A binder for this site on the neutral protease 2 homolog UREG_02006, from Uncinocarpus reesii, has to satisfy several kinds of chemistry at once. Aromatic and aliphatic side chains lie close to charged ones and to exposed backbone, and any polar group the binder covers loses water that should be replaced by a suitable partner. The starting design is a 75-residue minibinder that meets this surface with two helices. Every structure and outcome here reflects a computer model's view of the interface, not an experiment.

Target sequence: TRIDGNSCRGNYGQLLSRALQGCSSYAGRAAQAASNGDAQKFQEYFKTNSPQVRQSVAARFQAIVQECSSASNGKTTYLCEDRFRFCQPGLIAYTIPTQSVVANCPSYWKLPPVVNRGLEPDHGYVVVHEFTHATSIFSPGTEDHGYGYEECRRLNAQQSLSNADNYSLFAAAVSRGA

Starting binder sequence: MSEKLSREERIERLRRRLKAIAKDTESLFRENLRALERNGVEVTKEKAREIARRHLEVHSEAVKKAFEDFLEEEE

Residues numbered up to 75 below belong to the binder, and those from Phe84 upward belong to the target. Each mutant is made from, and compared with, the best design so far, called the parent.

The first mutant combines Asp24→Ser with Glu57→Trp. Asp24, on the binder's first helix, rests against the target's Ile96, Pro97 and Thr98 and hydrogen-bonds to both the backbone and the side chain of Thr98. Glu57, on the second helix, forms a salt bridge with Arg85. The pair is predicted to be strongly deleterious, and the binder can no longer be placed reliably. Serine may be too short to reproduce the aspartate's bonds, but tryptophan also removes a charge pair, so either swap could be responsible.

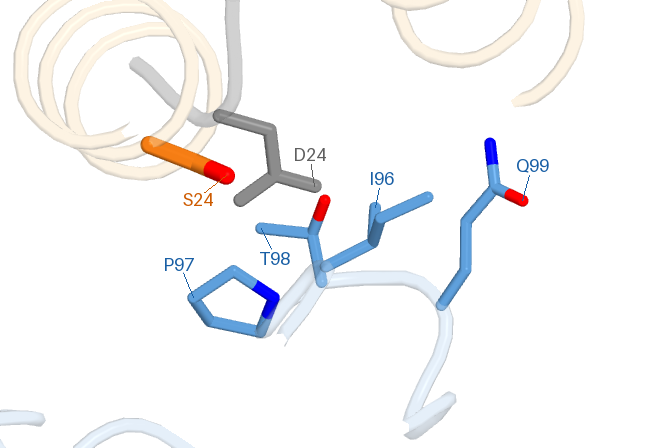
Asp24→Ser beside target Ile96, Pro97 and Thr98, with the old side chain gray, the new one orange and target residues blue. Only one of the repeated predictions is pictured each time, with dashes for its possible hydrogen bonds; a bond that most other predictions lack is treated as absent in the text.

Next, Asp24→Leu comes with Asn39→His. Asp24 holds Thr98, while Asn39, far along the same helix, only grazes Pro89 and Gly90. This mutant is computed to be highly unfavorable, with no dependable binding arrangement. Leucine branches much as aspartate does, but its side chain cannot hydrogen-bond, which suggests that shape alone is insufficient here.

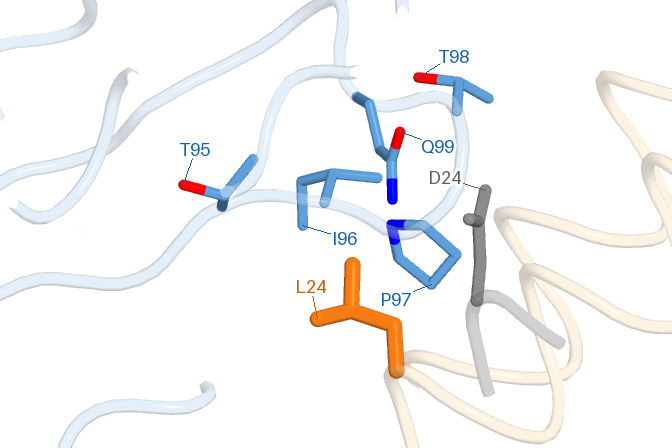
Asp24→Leu, with the target stretch from Thr95 to Gln99.

Glu31→Lys is a single swap on the first helix. The glutamate lies against Leu91, close to the target's acidic Glu130 and Asp144. The swap is predicted to be beneficial, and this mutant becomes the parent. Lysine keeps the Leu91 contact, adds Tyr94 and forms salt bridges with both acids, so the likely explanation is that repulsion has become attraction. Nearby, binder Arg34 exchanges its salt bridge with Glu151 for a hydrogen bond to the Asp144 backbone.

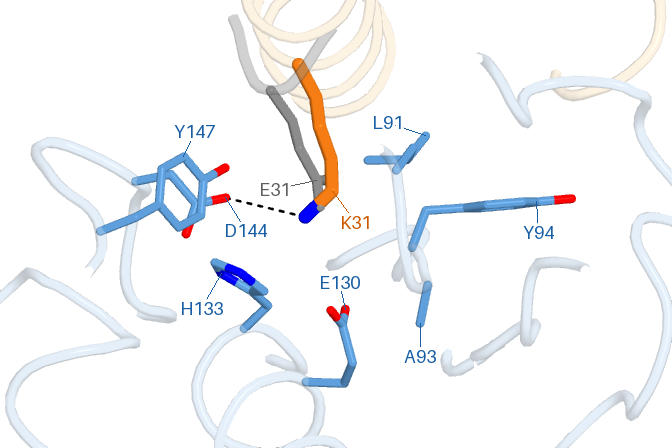
Glu31→Lys among target Leu91, Tyr94, Glu130 and Asp144.

Asp24→Val and Asn32→Tyr replace two hydrogen-bonding residues on the first helix: in this parent, Asp24 bonds to Thr98 and Asn32 to the backbone of Phe86. The combination is predicted to be severely deleterious and leaves the binder's position uncertain. Valine has no polar side-chain atoms, and tyrosine holds its hydroxyl much farther out than asparagine holds its amide, so both links are probably disrupted.

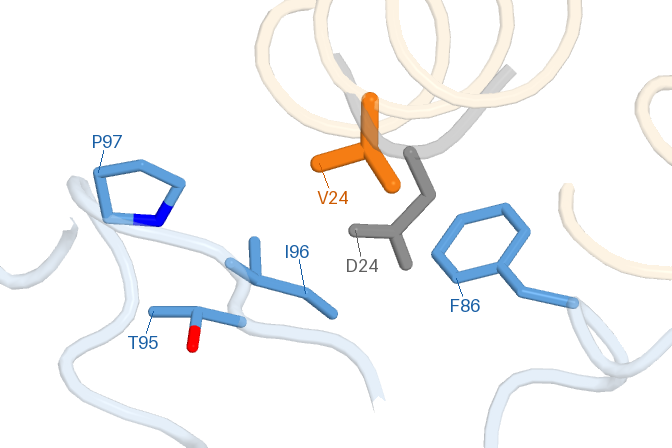
Asp24→Val near target Phe86, Ile96 and Pro97, with the old binder superimposed on the new pose.

Ala35→Phe enlarges a first-helix residue that only brushes Gln88, Pro89 and Leu91. It is predicted to be neutral, and the parent stays. The ring contacts Gln88, Gly90, Leu91 and Tyr147, but among other shifts, binder Lys31 loses its bridge to Glu130 and Leu28 loses Ile96. The gains and losses may cancel, a reminder to inspect the whole interface after filling a gap.

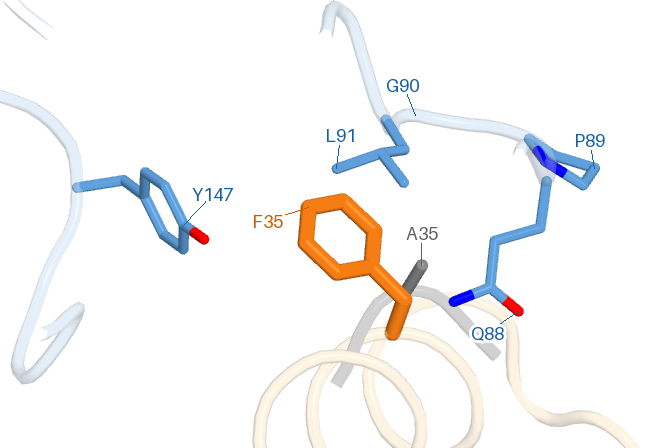
Ala35→Phe with target Gln88, Gly90, Leu91 and Tyr147.

Another mutant joins Asp24→Leu to two second-helix swaps, Val58→Met and His59→Met. Asp24 bonds to Thr98, Val58 touches Phe84, Phe86 and Ile96, and His59 has no consistent partner. The set is computed to be very unfavorable, and no trustworthy complex emerges. Leucine at position 24 has now fared badly with different companions, which points toward the missing aspartate without clearing the methionines.

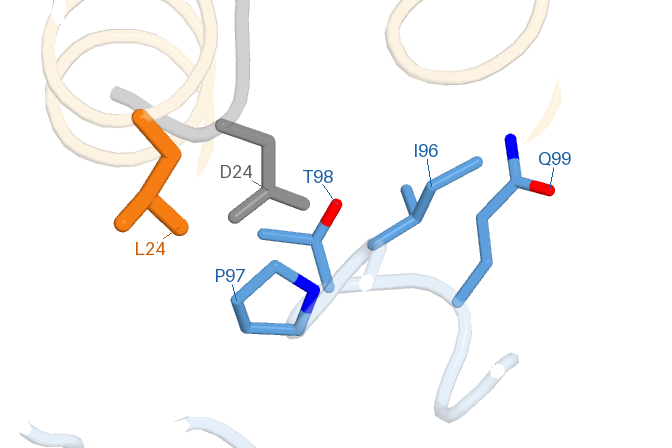
Asp24→Leu alongside target Ile96, Pro97, Thr98 and Gln99.

Asp24→Thr, Leu28→Tyr and Asn32→His alter successive turns of the first helix. Leu28 nestles against Phe86, Tyr94 and Ile96, between the hydrogen bonds made by Asp24 and Asn32. Together the swaps are predicted to be strongly deleterious, with no settled placement. Threonine offers a hydroxyl but lacks aspartate's charge and reach, and tyrosine may crowd the space that leucine occupies.

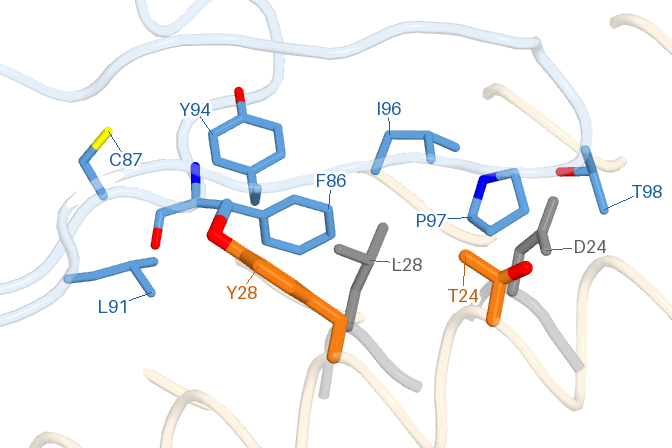
Leu28→Tyr and Asp24→Thr with target Phe86, Tyr94, Ile96 and Thr98.

The same positions then receive Asp24→Asn, Leu28→Trp and Asn32→Trp, again replacing the partners of Thr98, Tyr94 and Phe86. This trio is computed to be highly unfavorable, and the model cannot dock it convincingly. Asparagine is aspartate's closest uncharged relative, but two bulky tryptophans could disrupt the interface by themselves, so the result does not establish that the charge is essential.

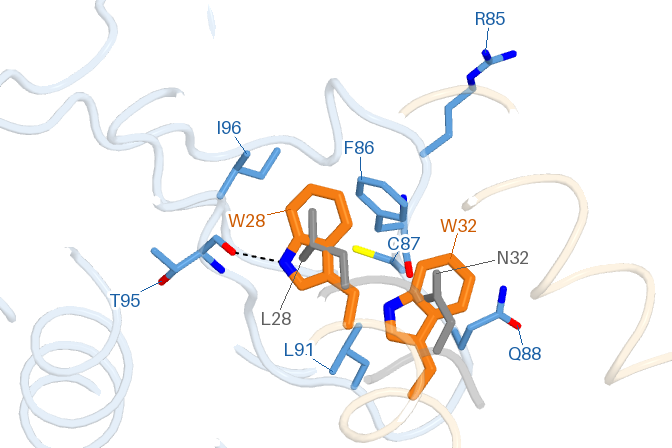
Asn32→Trp and Leu28→Trp near target Phe86, Gln88, Leu91 and Ile96.

Lys31→Tyr arrives with Arg38→Thr and Arg54→Leu. Lys31 bridges Glu130 and Asp144, Arg38 leans on Tyr147, and Arg54, on the second helix, touches Arg85 and bonds to its backbone. The mutant is predicted to be deleterious. Tyr31 contacts Phe86 and Leu91 and hydrogen-bonds to Asp144, Thr38 makes no lasting contact, and Leu54 touches Arg85 without the backbone bond. A neutral hydroxyl is probably a poor substitute for a positive charge between two acids, though the lost arginine contacts may contribute.

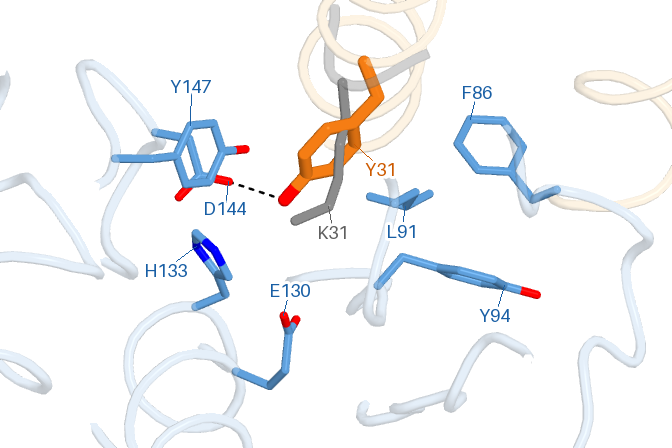
Lys31→Tyr among target Phe86, Leu91, Glu130 and Asp144.

Lys31→Tyr is also tried with His55→Ile and Lys65→Glu, both on the second helix. In the parent, Lys31 pairs with the two acids, His55 lies against Phe86, and Lys65 has no regular contact with the target. The effect is predicted to be strongly deleterious, and the pose is too uncertain to interpret. The same tyrosine costs less in the preceding mutant, so the accompanying swaps appear to matter, perhaps through disturbed packing at Phe86.

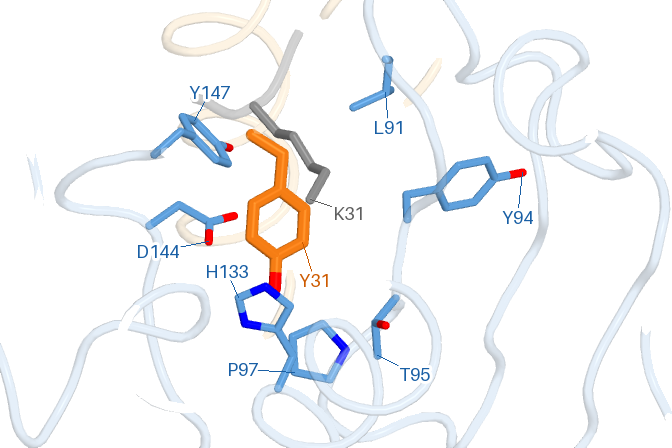
Lys31→Tyr with target Leu91, Tyr94, His133 and Asp144.

Lys31→Phe, Ile51→Ser and Val58→Ile span both helices. Lys31 makes its salt bridges, Ile51 skims Gln88, and Val58 meets Phe84, Phe86 and Ile96. This combination is computed to be unfavorable. Phe31 sits against Phe86 and Leu91 with no link to the acids, Ser51 has no stable contact, and Ile58 retains only Phe84. New polar contacts from binder Ala20, Asp24 and Arg30 apparently fail to compensate, which again fits a preference for positive charge at position 31.

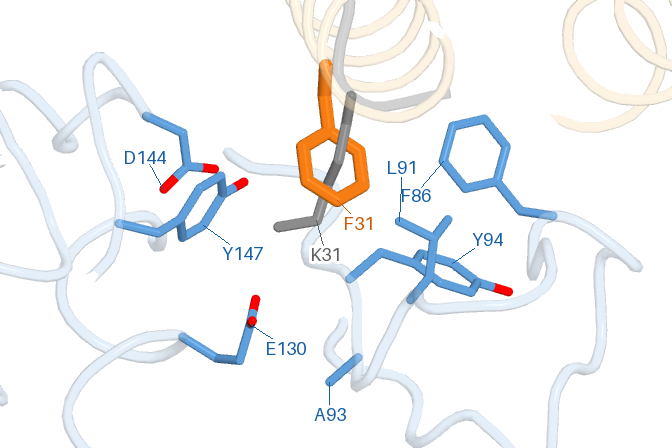
Lys31→Phe beside target Phe86, Leu91, Glu130 and Asp144.

Leu36→Ala, Asn39→Ala and Ser60→Gly all trim side chains. Leu36 lightly touches Gln88, Asn39 now contacts Pro89 and bonds to its backbone, and Ser60, on the second helix, has no steady partner. The trimming is predicted to be neutral and is not kept. Ala36 grazes Gln88 and Pro89, Ala39 still rests on Pro89, and binder Lys23, Arg30 and Arg34 gain salt bridges. The Asn39 hydrogen bond seems dispensable, or at least replaceable.

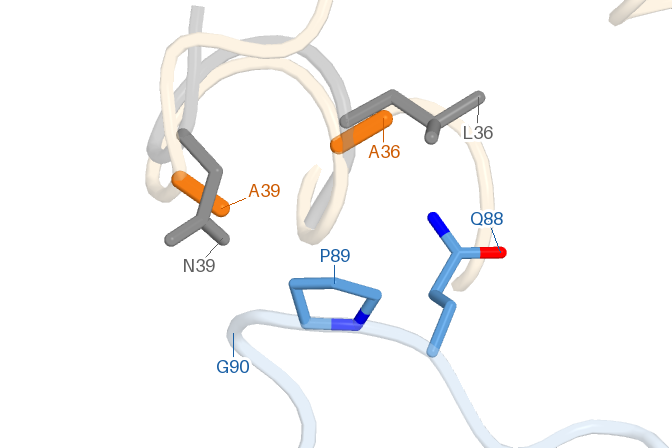
Asn39→Ala and Leu36→Ala by the target loop residues Gln88, Pro89 and Gly90.

Asp24→Phe with Ile51→His puts rings in place of the Thr98 partner and a marginal neighbor of Gln88. The pair is computed to be very unfavorable and yields no credible pose. Phenylalanine adds bulk while removing the hydrogen-bonding group, making it the likelier cause, although it is not tested alone.

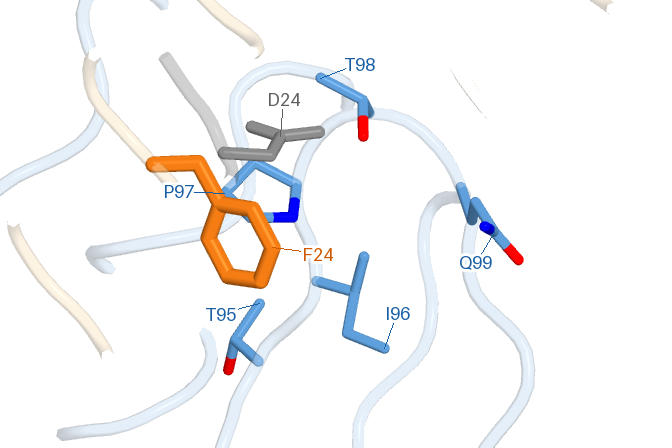
Asp24→Phe with target residues Thr95 through Gln99.

His59→Gln changes only a second-helix residue that makes no persistent target contact. The swap is predicted to be neutral, so the parent is unchanged. Glutamine finds no partner either, which plausibly explains the result. Binder Arg30, Lys31 and Arg34 pick up polar contacts elsewhere, showing that such contacts can appear in a model without a predicted benefit.

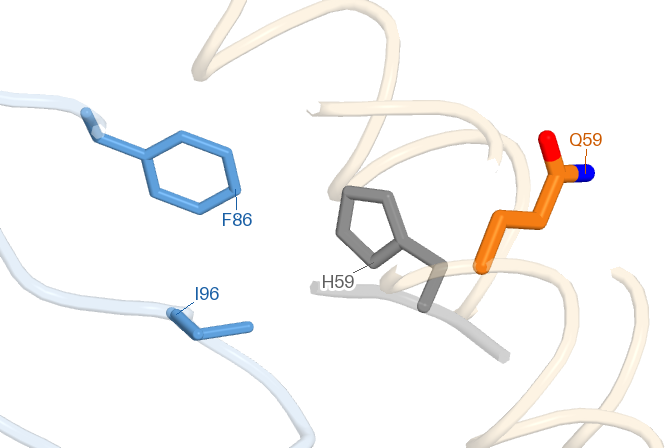
His59→Gln, shown with target Phe86 and Ile96.

Leu28→Ile and His55→Pro alter residues that approach Phe86 from different helices, with Leu28 also touching Tyr94 and Ile96. The pair is computed to be favorable, and both swaps pass into the new parent. Ile28 keeps Phe86 and Tyr94, and Pro55 lies against Phe86. Binder Lys23 gains a bridge to Glu143, Asp24 a bond to Gln99 and Ser27 a contact with Pro97, while Arg34, Arg54 and Val58 give up contacts. Proline often distorts helices, but its ring can pack well against aromatics. A subtle reseating of the binder may explain the gain, which cannot be assigned to either swap.

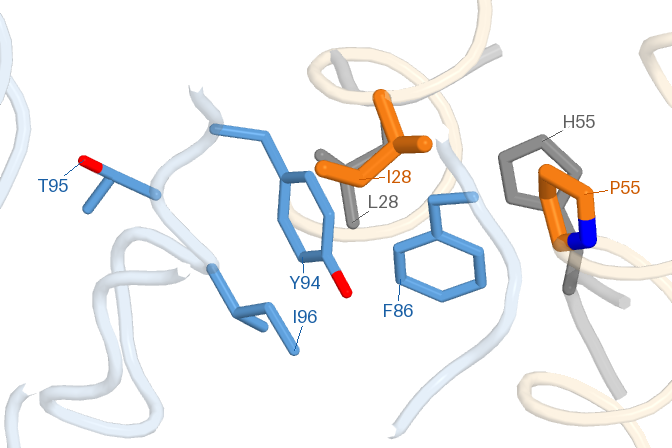
Leu28→Ile and His55→Pro around target Phe86, Tyr94 and Ile96.

Arg54→Trp and Val58→Phe add aromatic rings to the second helix. In this parent, Arg54 bonds to the Phe84 backbone and touches Phe86 and the like-charged Arg85, while Val58 touches Phe86. The mutant is predicted to be deleterious. Trp54 keeps the packing but loses the hydrogen bond, and Phe58 reaches Phe84, Phe86, Ile96 and Gln99. On the first helix, Lys23, Lys31 and Ala35 all lose contacts, suggesting that bulk on one helix shifts the other out of place.

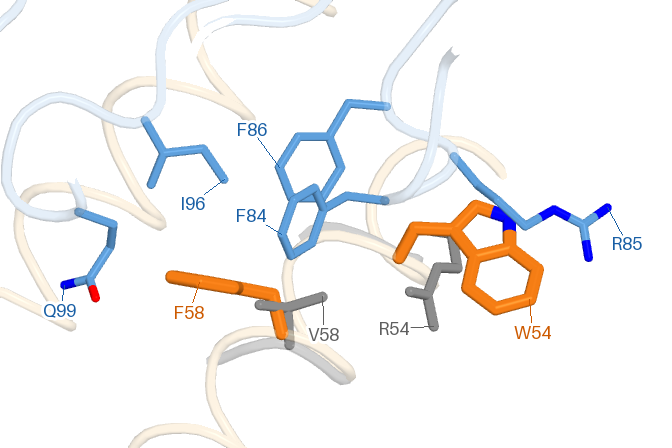
Arg54→Trp and Val58→Phe with target Phe84, Arg85, Phe86 and Ile96.

Ser27→Arg is combined with Asn39→Ala and Asp69→Glu. On the first helix, Ser27 touches Pro97 and Asn39 just reaches Pro89 and Gly90, while Asp69, on the second, has no consistent target contact. The set is predicted to be beneficial, and all three swaps are kept. Ala39 settles on Pro89, binder Ala35 gains Gly90, and Leu36 gains Gln88 and Pro89, although Ala20 and Asp24 lose some packing. Arg27 only brushes Pro97, Thr142 and Glu143. A closer fit to the Pro89 loop or attraction toward Glu143 could help, but Asn39→Ala also appears in an earlier neutral mutant, and the contacts do not settle the cause.

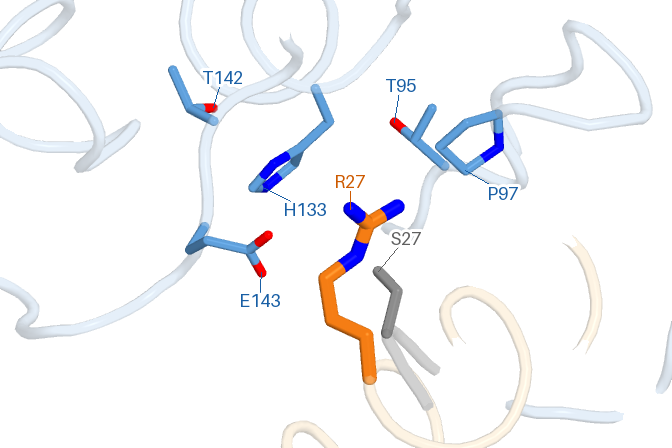
Ser27→Arg near target Pro97, Thr142 and Glu143.

This last mutant is the best design overall and is computed to be far more favorable than the start. It carries Ser27→Arg, Leu28→Ile, Glu31→Lys, Asn39→Ala, His55→Pro and Asp69→Glu.

Final binder sequence: MSEKLSREERIERLRRRLKAIAKDTERIFRKNLRALERAGVEVTKEKAREIARRPLEVHSEAVKKAFEEFLEEEE

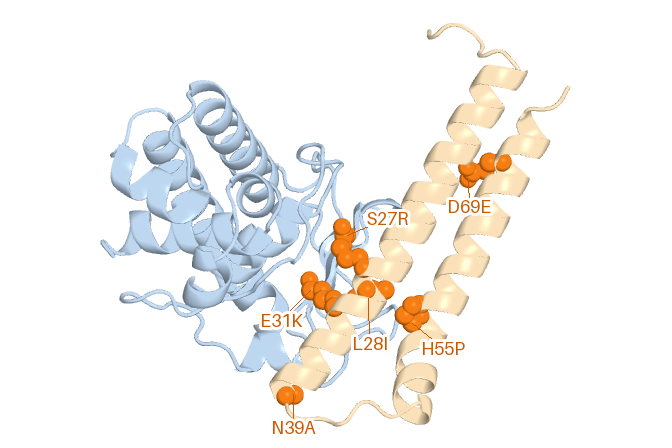
The whole final complex, with the target pale blue, the binder pale orange and side chains that differ from the start as orange spheres.

Against this target, the predictions favor a binder with two polar anchors on its first helix. Lysine at position 31 pairs with the target's Glu130 and Asp144, and is the only improvement isolated by a single swap. Aspartate at position 24 hydrogen-bonds to Thr98, and every mutant lacking it is predicted to be far worse, although each carries other swaps too.

Around these anchors, the favored design uses compact nonpolar side chains: Ile28, Pro55 and Val58 surround the target's Phe86, while Ala35, Leu36 and Ala39 follow the loop from Gln88 to Leu91. Binder Asn32 and Arg54 add hydrogen bonds to the target's backbone. The predictions argue against replacing Asp24, against an acidic or aromatic residue at 31 and, less directly, against large rings at 28, 32, 54 and 58. Even at position 35, where a ring is tolerated, the added bulk brings no predicted gain.